Mutating an antibody Fv against an Actinomyces polyketide cyclase

Target, a polyketide cyclase from Actinomyces: MWSTECERTADLPVEVLWETWIKVLSGEIELPQGDRYEPREPVGPGASITMTPAGQDSVEITVTRWEPPHVQADRVSYGGVELTFTHSFMPTQTQGKSVVVTRLDVDGPGADDAGPAIGPRIAEDFPQAIDSLIEAARVDM

Starting Fv, numbered sequentially along each chain: VH: EVQLEESGGGLVTPGGSLRLSCAASGYTSGAILSSWVRQTPEKRLEWVAFIWFGSIYISYPDTVKGRFTISRDDAKNTLYLQMSSLQSEDTAMYYCTRDTNDHHFYWGRGTTLTVSS VL: QAVVTQESALTTSPGETVTLTCRSSTGAVTEAQWANWVQEKPDHLFTGLIGATSNRYAGVPVRFSGSLIGGKAALTITGAQTEDEAIYFCALQTISSMVFGGGTKLTVL

Here is the predicted structure of the unmutated complex.
């Protein structure tokens, strides 16, 4: 297993961040330079979603965790390994302030070699993706 | 149905350059791995280039590293192999492949490269 | 670089079970070598059968299965059919490489 994550603090309630993320994941909104999502069924546990990174072909992802309003995860096969992306929205001790985490886990046979090879490049976009989500959520308020 | 069609093969003298193209048609979930694989006149299969989804990881065997470059144009749904400093050992039938996360491993019909003086 | 070795030829009969093997010069094949199996039929027709050791690709008949047996990758055809006469290549793959065997010519008589 190999993993990495990116964390941001946002001056927004968890519920606002979650609702905005669900709009992105459902295809209702599209973040600047972000991935485009086209659900094949209503978003929720086990749902298949067509995901299209900016300027690239589409892939199918499967929702694996669904714990509103705190956690959503999805998975895609990548050779002999599995990539799991986990989006977390957690309260802080300060009311109206939340922690946003995007995490990548690389699991399966050969993950100890595959993870370091691909994981850092996949995760390069996490800071900008989180910042864009926070900005979109701020506008929705 | 998905179809992969290679083109751009031909006869080249040693030291020459050539670009192969592979157009994909039909519906597909995007390739998790796109590759070029060649079959030599001796019928051996050899991988010559990988490009993983997102263009995040590209790999070549030592025999072609520095001479061959794989790339994608996703707007045209096309895979490329730019080859330079070609040698007689590069003579082969070249196939493009797509391994997709909807559980398909597509192969094209190939295009022939001959490197001869 | 690893050398991947396959039987050069095997003969079977319709209805029989046959197993093709794929061995690495560097040691036992594990699931980390994401074994692939590809079928070549006349006029350069390649069909991917199995990836990541045991994952049958869509549209591939269920009589084809992949596994690890005795430190080798294995392709088993349960109930071989005359149309299974072909050359079968294995490849051992990682994120950064793929090495093919020399291919096994399967004859179905």
């Amino acid at each position: 297993m190999w993993s990495t994550e990116c964390e941001r603090t946002a001056d927004l309630p968890v519920e606002v961040l979650w609702e905005t993320w669900i709009k992105v994941l459902s295809g209702e909104i599209e973040l600047p330079q972000g991935d485009r999502y086209e659900p094949r069924e209503p978003v929720g546990p086990g749902a298949s979603i067509t995901m299209t990174p900016a300027g690239q072909d589409s892939v199918e992802i499967t929702v694996t965790r669904w714990e509103p309003p705190h956690v959503q995860a999805d998975r895609v096969s990548y050779g002999g390994v599995e990539l799991t992306f986990t989006h977390s929205f957690m309260p802080t001790q300060t009311q109206g302030k939340s922690v946003v985490v995007t995490r990548l886990d690389v699991d399966g046979p050969g993950a100890d070699d595959a993870g370091p090879a691909i994981g850092p490049r996949i995760a390069e976009d996490f800071p900008q993706a989180i910042d864009s989500l926070i900005e979109a959520a701020r506008v929705d308020m | 149905e998905v179809q992969l069609e290679e083109s751009g093969g031909g006869l080249v003298t040693p030291g020459g350059s050539l670009r192969l193209s592979c157009a994909a048609s039909g519906y597909t979930s995007g390739a998790i791995l796109s590759s070029w694989v060649r079959q030599t006149p001796e019928k051996r299969l050899e991988w010559v280039a990988f490009i993983w989804f997102g263009s995040i990881y590209i790999s070549y065997p030592d025999t072609v590293k520095g001479r061959f470059t794989i790339s994608r144009d996703d707007a045209k749904n096309t895979l490329y192999l730019q080859m330079s400093s070609l040698q007689s050992e590069d003579t082969a039938m070249y196939y493009c492949t797509r391994d997709t996360n909807d559980h398909h491993f597509y192969w094209g019909r190939g295009t022939t490269l001959t490197v001869s003086s | 670089q690893a050398v991947v070795t396959q039987e050069s030829a095997l003969t079977t009969s319709p209805g029989e079970t046959v197993t093709l093997t794929c061995r690495s010069s560097t040691g036992a094949v594990t699931e980390a070598q994401w074994a692939n199996w590809v079928q070549e039929k006349p006029d350069h027709l390649f069909t991917g059968l199995i990836g990541a050791t045991s994952n049958r690709y869509a549209g591939v008949p269920v009589r084809f299965s992949g596994s690890l047996i005795g430190g080798k990758a294995a392709l088993t055809i349960t109930g071989a059919q005359t149309e299974d006469e072909a050359i079968y290549f294995c490849a051992l793959q990682t994120i950064s490489s793929m090495v093919f065997g020399g291919g096994t010519k399967l004859t179905v008589l």

All structures and effects described here were computed, and none rests on a binding measurement.

1. The first variant was light W34Q. Light Trp34, in CDR-L1, lay against target Gly79, Gly80 and Val81 and hydrogen-bonded to the backbone of target Pro109. The variant's predicted grip on the target was far looser than the starting design's, and no reliable complex emerged. Glutamine can donate a hydrogen bond, but probably could not replace the broad indole face against this glycine-rich loop.

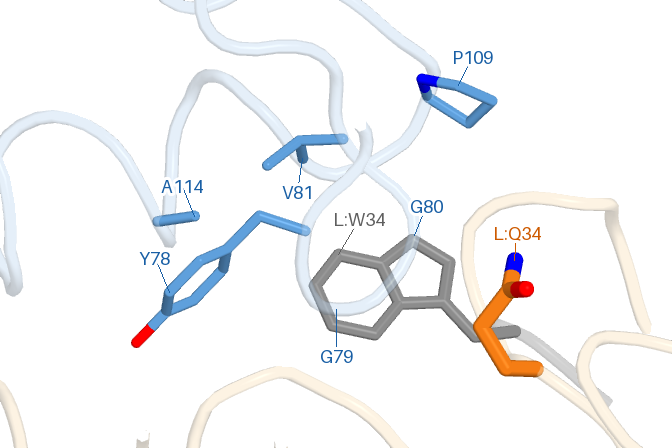
Light W34Q near target Gly79, Gly80, Val81 and Pro109, with the old side chain gray, the new one orange and target residues blue. Here and below, any dashes link polar atoms that lie close in one sampled model; the text counts only contacts that most of the models share.

2. Heavy G30P+I32L+F53L+G54D altered CDR-H1 and CDR-H2. Gly30 and Gly54 had made backbone hydrogen bonds to target Ser58 and Gln56, respectively, and Ile32 had touched target Val59 and Tyr78. Phe53 had met target Pro53 and Val59, its backbone bonding to Tyr78. The predicted effect on binding was severely detrimental, and the Fv could not be placed with confidence. Proline lacks an amide hydrogen and may have disrupted the pairing with target Ser58, though no mutation was isolated.

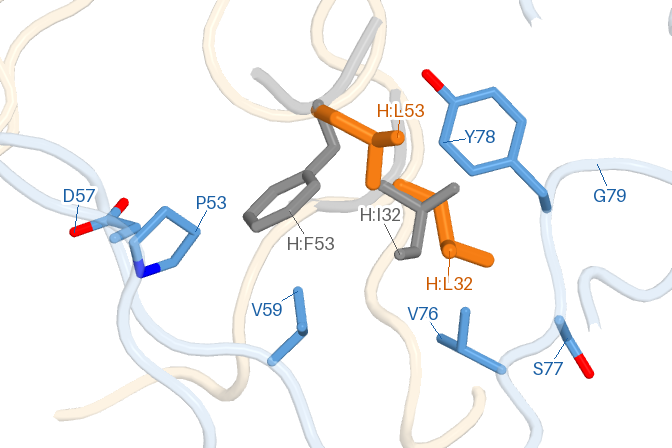
Heavy F53L and I32L, overlaid on the earlier pose, near target Pro53, Val59 and Tyr78.

3. Heavy W52F+Y57L was combined with light A32G+W34F. Heavy Trp52 had rested on target Tyr78 and Gly79, heavy Tyr57 on target Ala117 and Ile118, and light Ala32 on target Pro109, near light Trp34. Predicted binding was sharply down, with no dependable binding mode. Every mutation shrank a contacting side chain, so lost packing was a plausible cause, but the blame could not be apportioned.

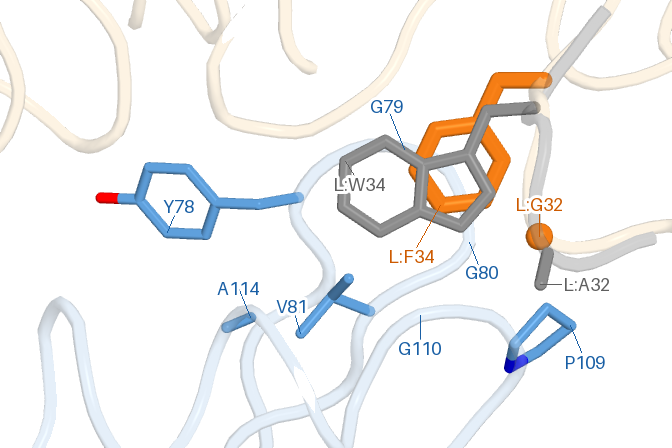
Light W34F and A32G beside target Gly79, Gly80, Val81 and Pro109.

4. Light I95H replaced a CDR-L3 isoleucine that touched target Tyr78, Ala114, Ala117 and Ile118. It was expected to lower affinity for the target. Histidine met target Asp113, Ala114 and Ala117 but left Tyr78 and Ile118, suggesting that a polar ring fitted this hydrophobic patch less well than a branched aliphatic group.

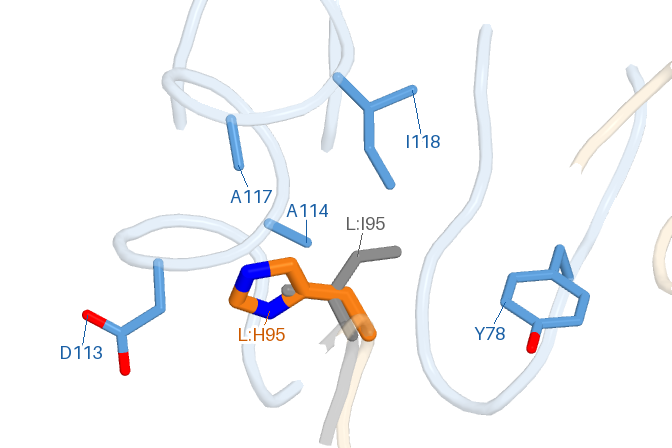
Light I95H among target Tyr78, Asp113, Ala114, Ala117 and Ile118.

5. Heavy G30Q+G54H+Y57D+R98Y replaced both hydrogen-bonding glycines, the tyrosine on the target helix, and a CDR-H3 arginine that formed a salt bridge with target Asp57. The predicted outcome, relative to the starting design, was a loss. Heavy His54 kept the backbone bond to target Gln56, added a side-chain bond to it, and reached Pro53 and Ile122. However, heavy Gln30 only grazed target Ser58, heavy Asp57 touched only target Ile118, and heavy Tyr98 found no lasting partner. The lost polar links may have outweighed the additions.

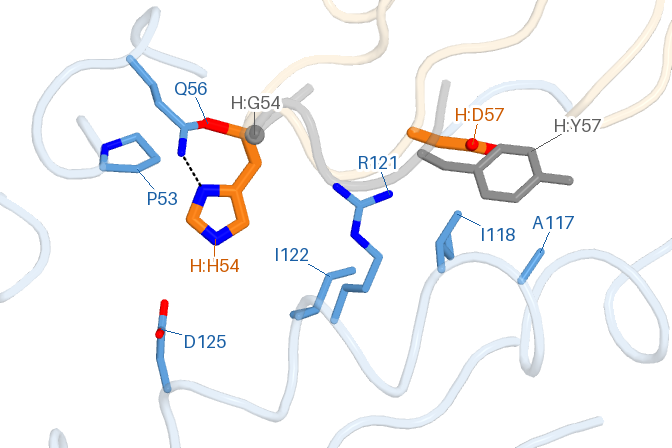
Heavy G54H and Y57D near target Pro53, Gln56, Ile118 and Ile122.

6. Light W34F+I95L changed the tryptophan on the target's Gly79 to Val81 loop and the isoleucine on the neighboring helix. The modelled grip was much looser than before, and the docking was uncertain. Both mutations kept hydrophobic character, which hinted that shape or the indole hydrogen bond also mattered.

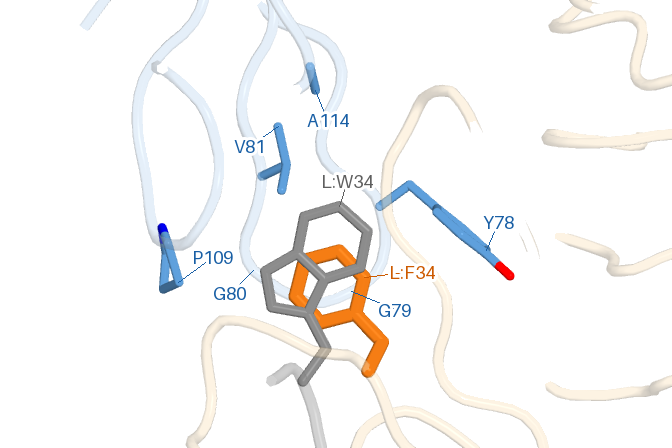
Light W34F facing target Gly79, Gly80, Val81 and Pro109.

7. Heavy Y27G+S29G removed two CDR-H1 side chains. Tyr27 had made no persistent contact, and Ser29 had only brushed target Ser58, Val59 and Glu60. The computed effect on binding was neutral, so the starting design was kept. Neither glycine engaged the target, and the original side chains had apparently contributed little.

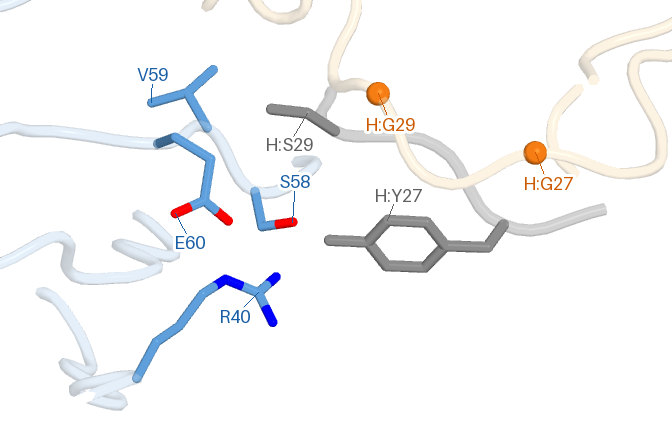
Heavy S29G and Y27G near target Ser58, Val59 and Glu60.

8. Heavy Y57L was tried alone, replacing the CDR-H2 tyrosine that lay on target Ala117 and Ile118. Predicted binding was up, and the variant became the best design so far. Leucine kept only the contact with target Ile118, while heavy Phe53 gained one with target Asp57. A compact hydrophobic side chain may have let the loop settle better, although the contacts did not clearly explain the gain.

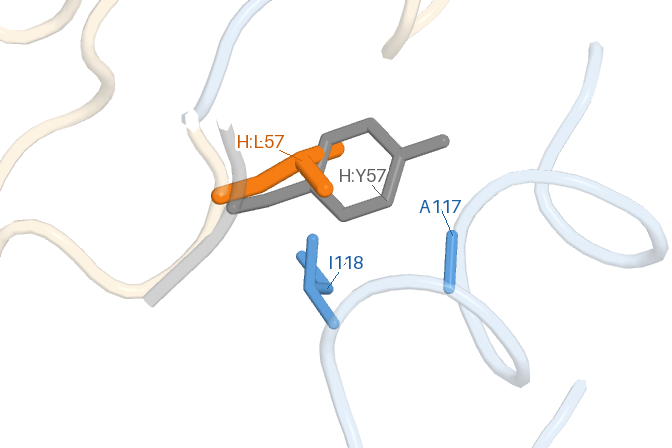
Heavy Y57L beside target Ala117 and Ile118.

9. Light W34F was next made alone on that design, exchanging the indole that covered target Gly79 to Val81 and bonded to Pro109. It was expected to lower affinity greatly, and no credible pose was found. Phenylalanine is smaller and has no ring NH, so aromatic character alone seemed insufficient. This mutation could by itself have accounted for variants 3 and 6.

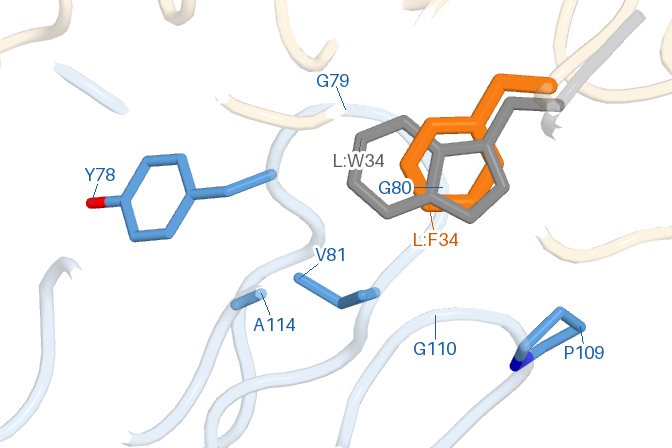
Light W34F with target Gly79, Gly80, Val81 and Pro109.

10. Heavy G30A+I32R was joined with light E31D+W34Y. Heavy Gly30 had paired with the backbone of target Ser58, heavy Ile32 had touched target Tyr78, and both light residues had contacted target Pro109. Against the best design so far, the predicted outcome was a large loss, with the complex left ill-defined. Tyrosine's hydroxyl cannot sit where the indole NH does, making light W34Y a likely contributor, though the other mutations may have shared the cost.

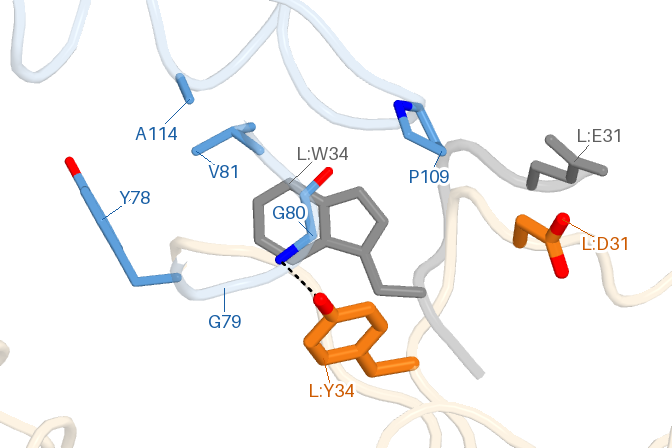
Light W34Y and E31D near target Gly80, Val81 and Pro109.

11. Heavy I56E was paired with light W34N, another change to the loop-covering tryptophan. Heavy Ile56 had nestled against target Tyr78, Ile118, Arg121 and Ile122. The predicted grip was far looser than before, and the Fv's position was unresolved. Glutamate might have paired with target Arg121, yet would have brought charge among hydrophobic residues. Its effect could not be separated from the loss of tryptophan.

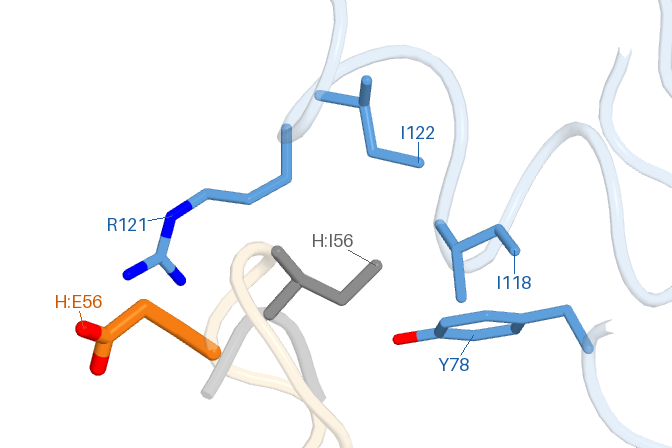
Heavy I56E, superposed on the earlier pose, near target Tyr78, Ile118, Arg121 and Ile122.

12. Heavy F53H+N101F altered CDR-H2 and CDR-H3. Phe53 had contacted target Pro53, Asp57, Ser58 and Val59, with a backbone bond to Tyr78. Asn101 had touched target Glu60 and bonded to its backbone. The predicted effect was favorable, and both mutations were carried forward. Heavy His53 gave up the Tyr78 bond but lay against target Pro53, Gln56, Asp57 and Val59, hydrogen-bonding to the Asp57 backbone. Heavy Phe101 spread over target Val59, Glu60, Val76 and Tyr78. Heavy Ala31 gained a backbone bond to target Asp57, heavy Ile56 regained one to target Arg121, and the heavy Arg98 salt bridge reappeared. A polar ring at the loop and a nonpolar ring on the strands may both have helped.

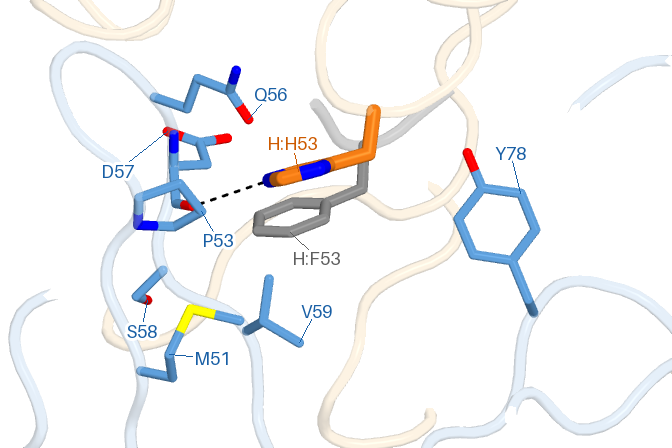
Heavy F53H among target Pro53, Gln56, Asp57 and Val59.

13. Heavy S29Y enlarged a serine that had only skimmed target Ser58 and Glu60. Computed binding was down compared with the best design so far. Tyrosine hydrogen-bonded to target Arg40 and Thr50 and lay on Val59 and Glu60. Meanwhile, heavy Ala31 lost its bond to target Asp57, and heavy His53 left target Val59. The bulky ring probably won peripheral contacts by disturbing more useful ones.

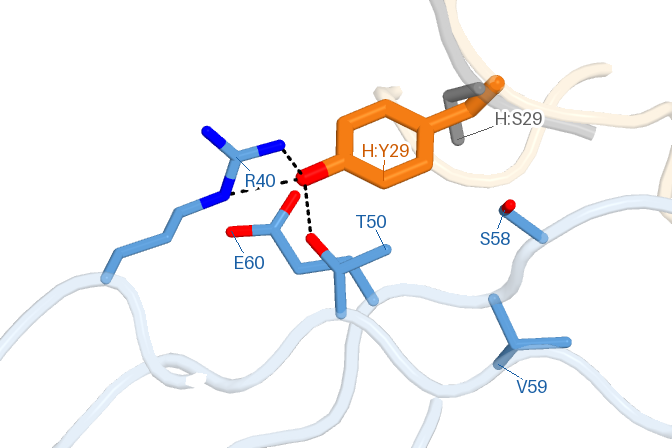
Heavy S29Y near target Arg40, Thr50, Val59 and Glu60.

14. Heavy T28V+I32Y+I56V was combined with light A52P in CDR-L2. Heavy Thr28 had lacked a stable contact, heavy Ile32 had touched target Tyr78, and light Ala52 had just reached target Gly80. Heavy Ile56 had met target Ile118, Arg121 and Ile122, with a backbone bond to Arg121. The set was expected to raise affinity and was adopted whole. Heavy Tyr32 covered target Tyr78 and Gly79, light Pro52 settled on target Gly80, and heavy Val28 grazed target Ser58. Heavy Val56 kept the helix packing without the hydrogen bond. Fuller coverage of the target's glycine loop was a plausible reason, though no single mutation could be credited.

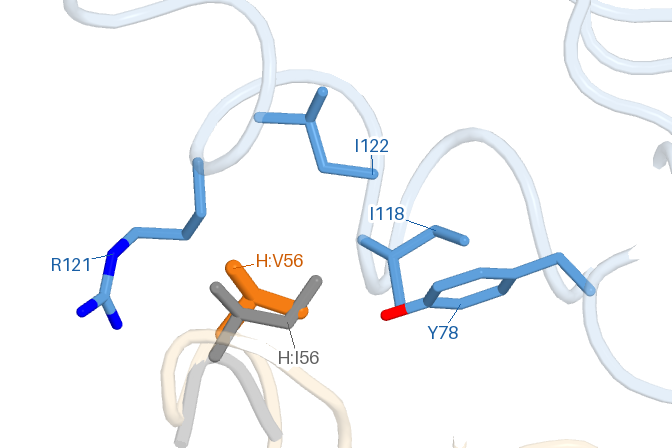
Heavy I56V against target Ile118, Arg121 and Ile122.

15. Heavy S29N replaced the serine at the fringe of target Ser58 and Glu60. The predicted outcome was a wash, and serine was retained. Asparagine made only a glancing contact with target Ser58, consistent with an edge position that tolerated small side chains.

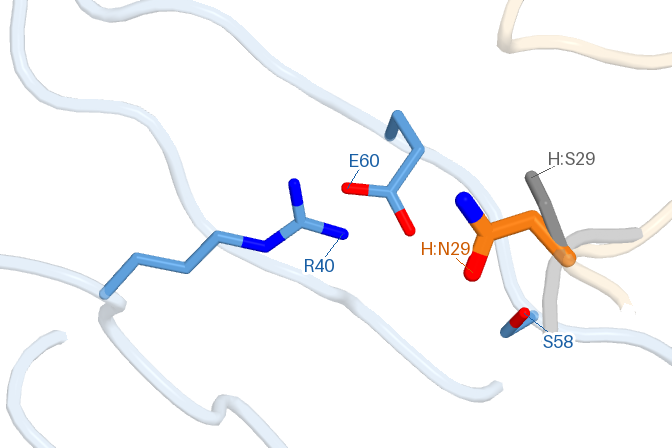
Heavy S29N near target Ser58 and Glu60.

16. In heavy Y27R+V28I+R98K+F101L, the first two mutations replaced residues that had lightly touched target Asp57 and Ser58. Arg98 had formed the salt bridge with target Asp57, and Phe101 had covered target Val59, Glu60, Val76 and Tyr78. The modelled grip was much looser than that of the best design so far. Heavy Arg27, Ile28 and Lys98 made no sustained contacts, and heavy Leu101 met target Val59, Val76 and Ser77 but not Glu60 or Tyr78. Heavy His53 and Gly54 gained backbone bonds to target Tyr78 and Gln56, respectively, while light Pro52 left target Gly80. Losing the salt bridge and the aromatic packing together probably explained much of the drop.

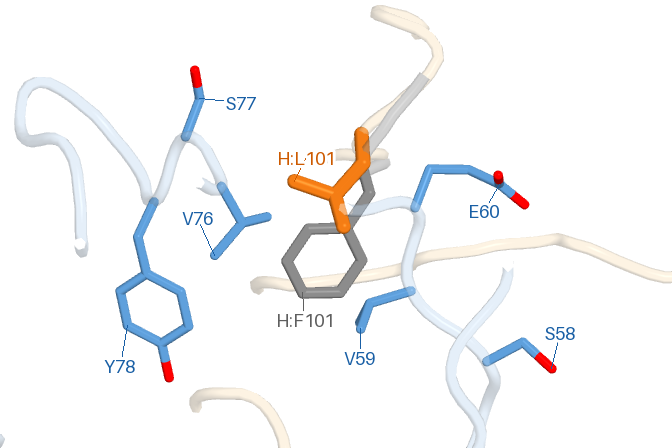
Heavy F101L over target Val59, Val76, Ser77 and Tyr78.

The best design overall was variant 14, carrying heavy T28V+I32Y+F53H+I56V+Y57L+N101F and light A52P. It had a confidently modelled interface and was predicted to bind far better than the start.

Final sequence: VH: EVQLEESGGGLVTPGGSLRLSCAASGYVSGAYLSSWVRQTPEKRLEWVAFIWHGSVLISYPDTVKGRFTISRDDAKNTLYLQMSSLQSEDTAMYYCTRDTFDHHFYWGRGTTLTVSS VL: QAVVTQESALTTSPGETVTLTCRSSTGAVTEAQWANWVQEKPDHLFTGLIGPTSNRYAGVPVRFSGSLIGGKAALTITGAQTEDEAIYFCALQTISSMVFGGGTKLTVL

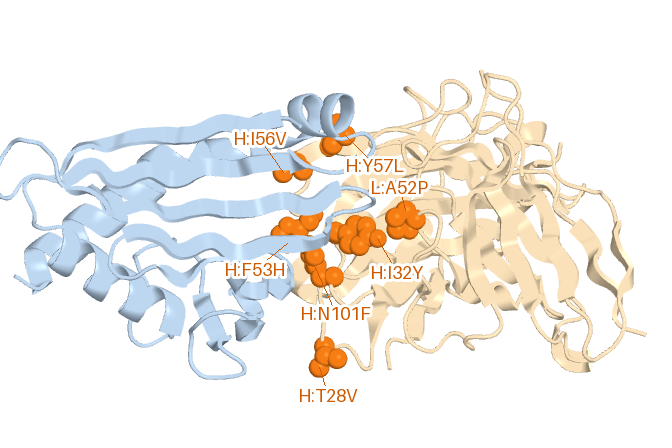
The final complex, with the target pale blue, the binder pale orange and side chains that differ from the start as orange spheres.

The predictions favored rings around target Tyr78 to Val81. Light Trp34, with its broad face and hydrogen bond to target Pro109, was the clearest requirement, since every variant lacking it fared far worse. Heavy Trp52, Tyr32 and Phe101 and light Pro52 completed that cover, though none was tested alone. The target helix from Ala114 to Ile122 appeared to suit aliphatic side chains, namely light Ile95 and heavy Val56 and Leu57. Around target Asp57, the favored design offered hydrogen bonds from heavy Ala31, His53 and Asp74 and salt bridges from heavy Arg72 and Arg98. The predictions argued against polar groups on the helix patch and bulk at heavy position 29 and, less directly, against replacing heavy Gly30 or Arg98.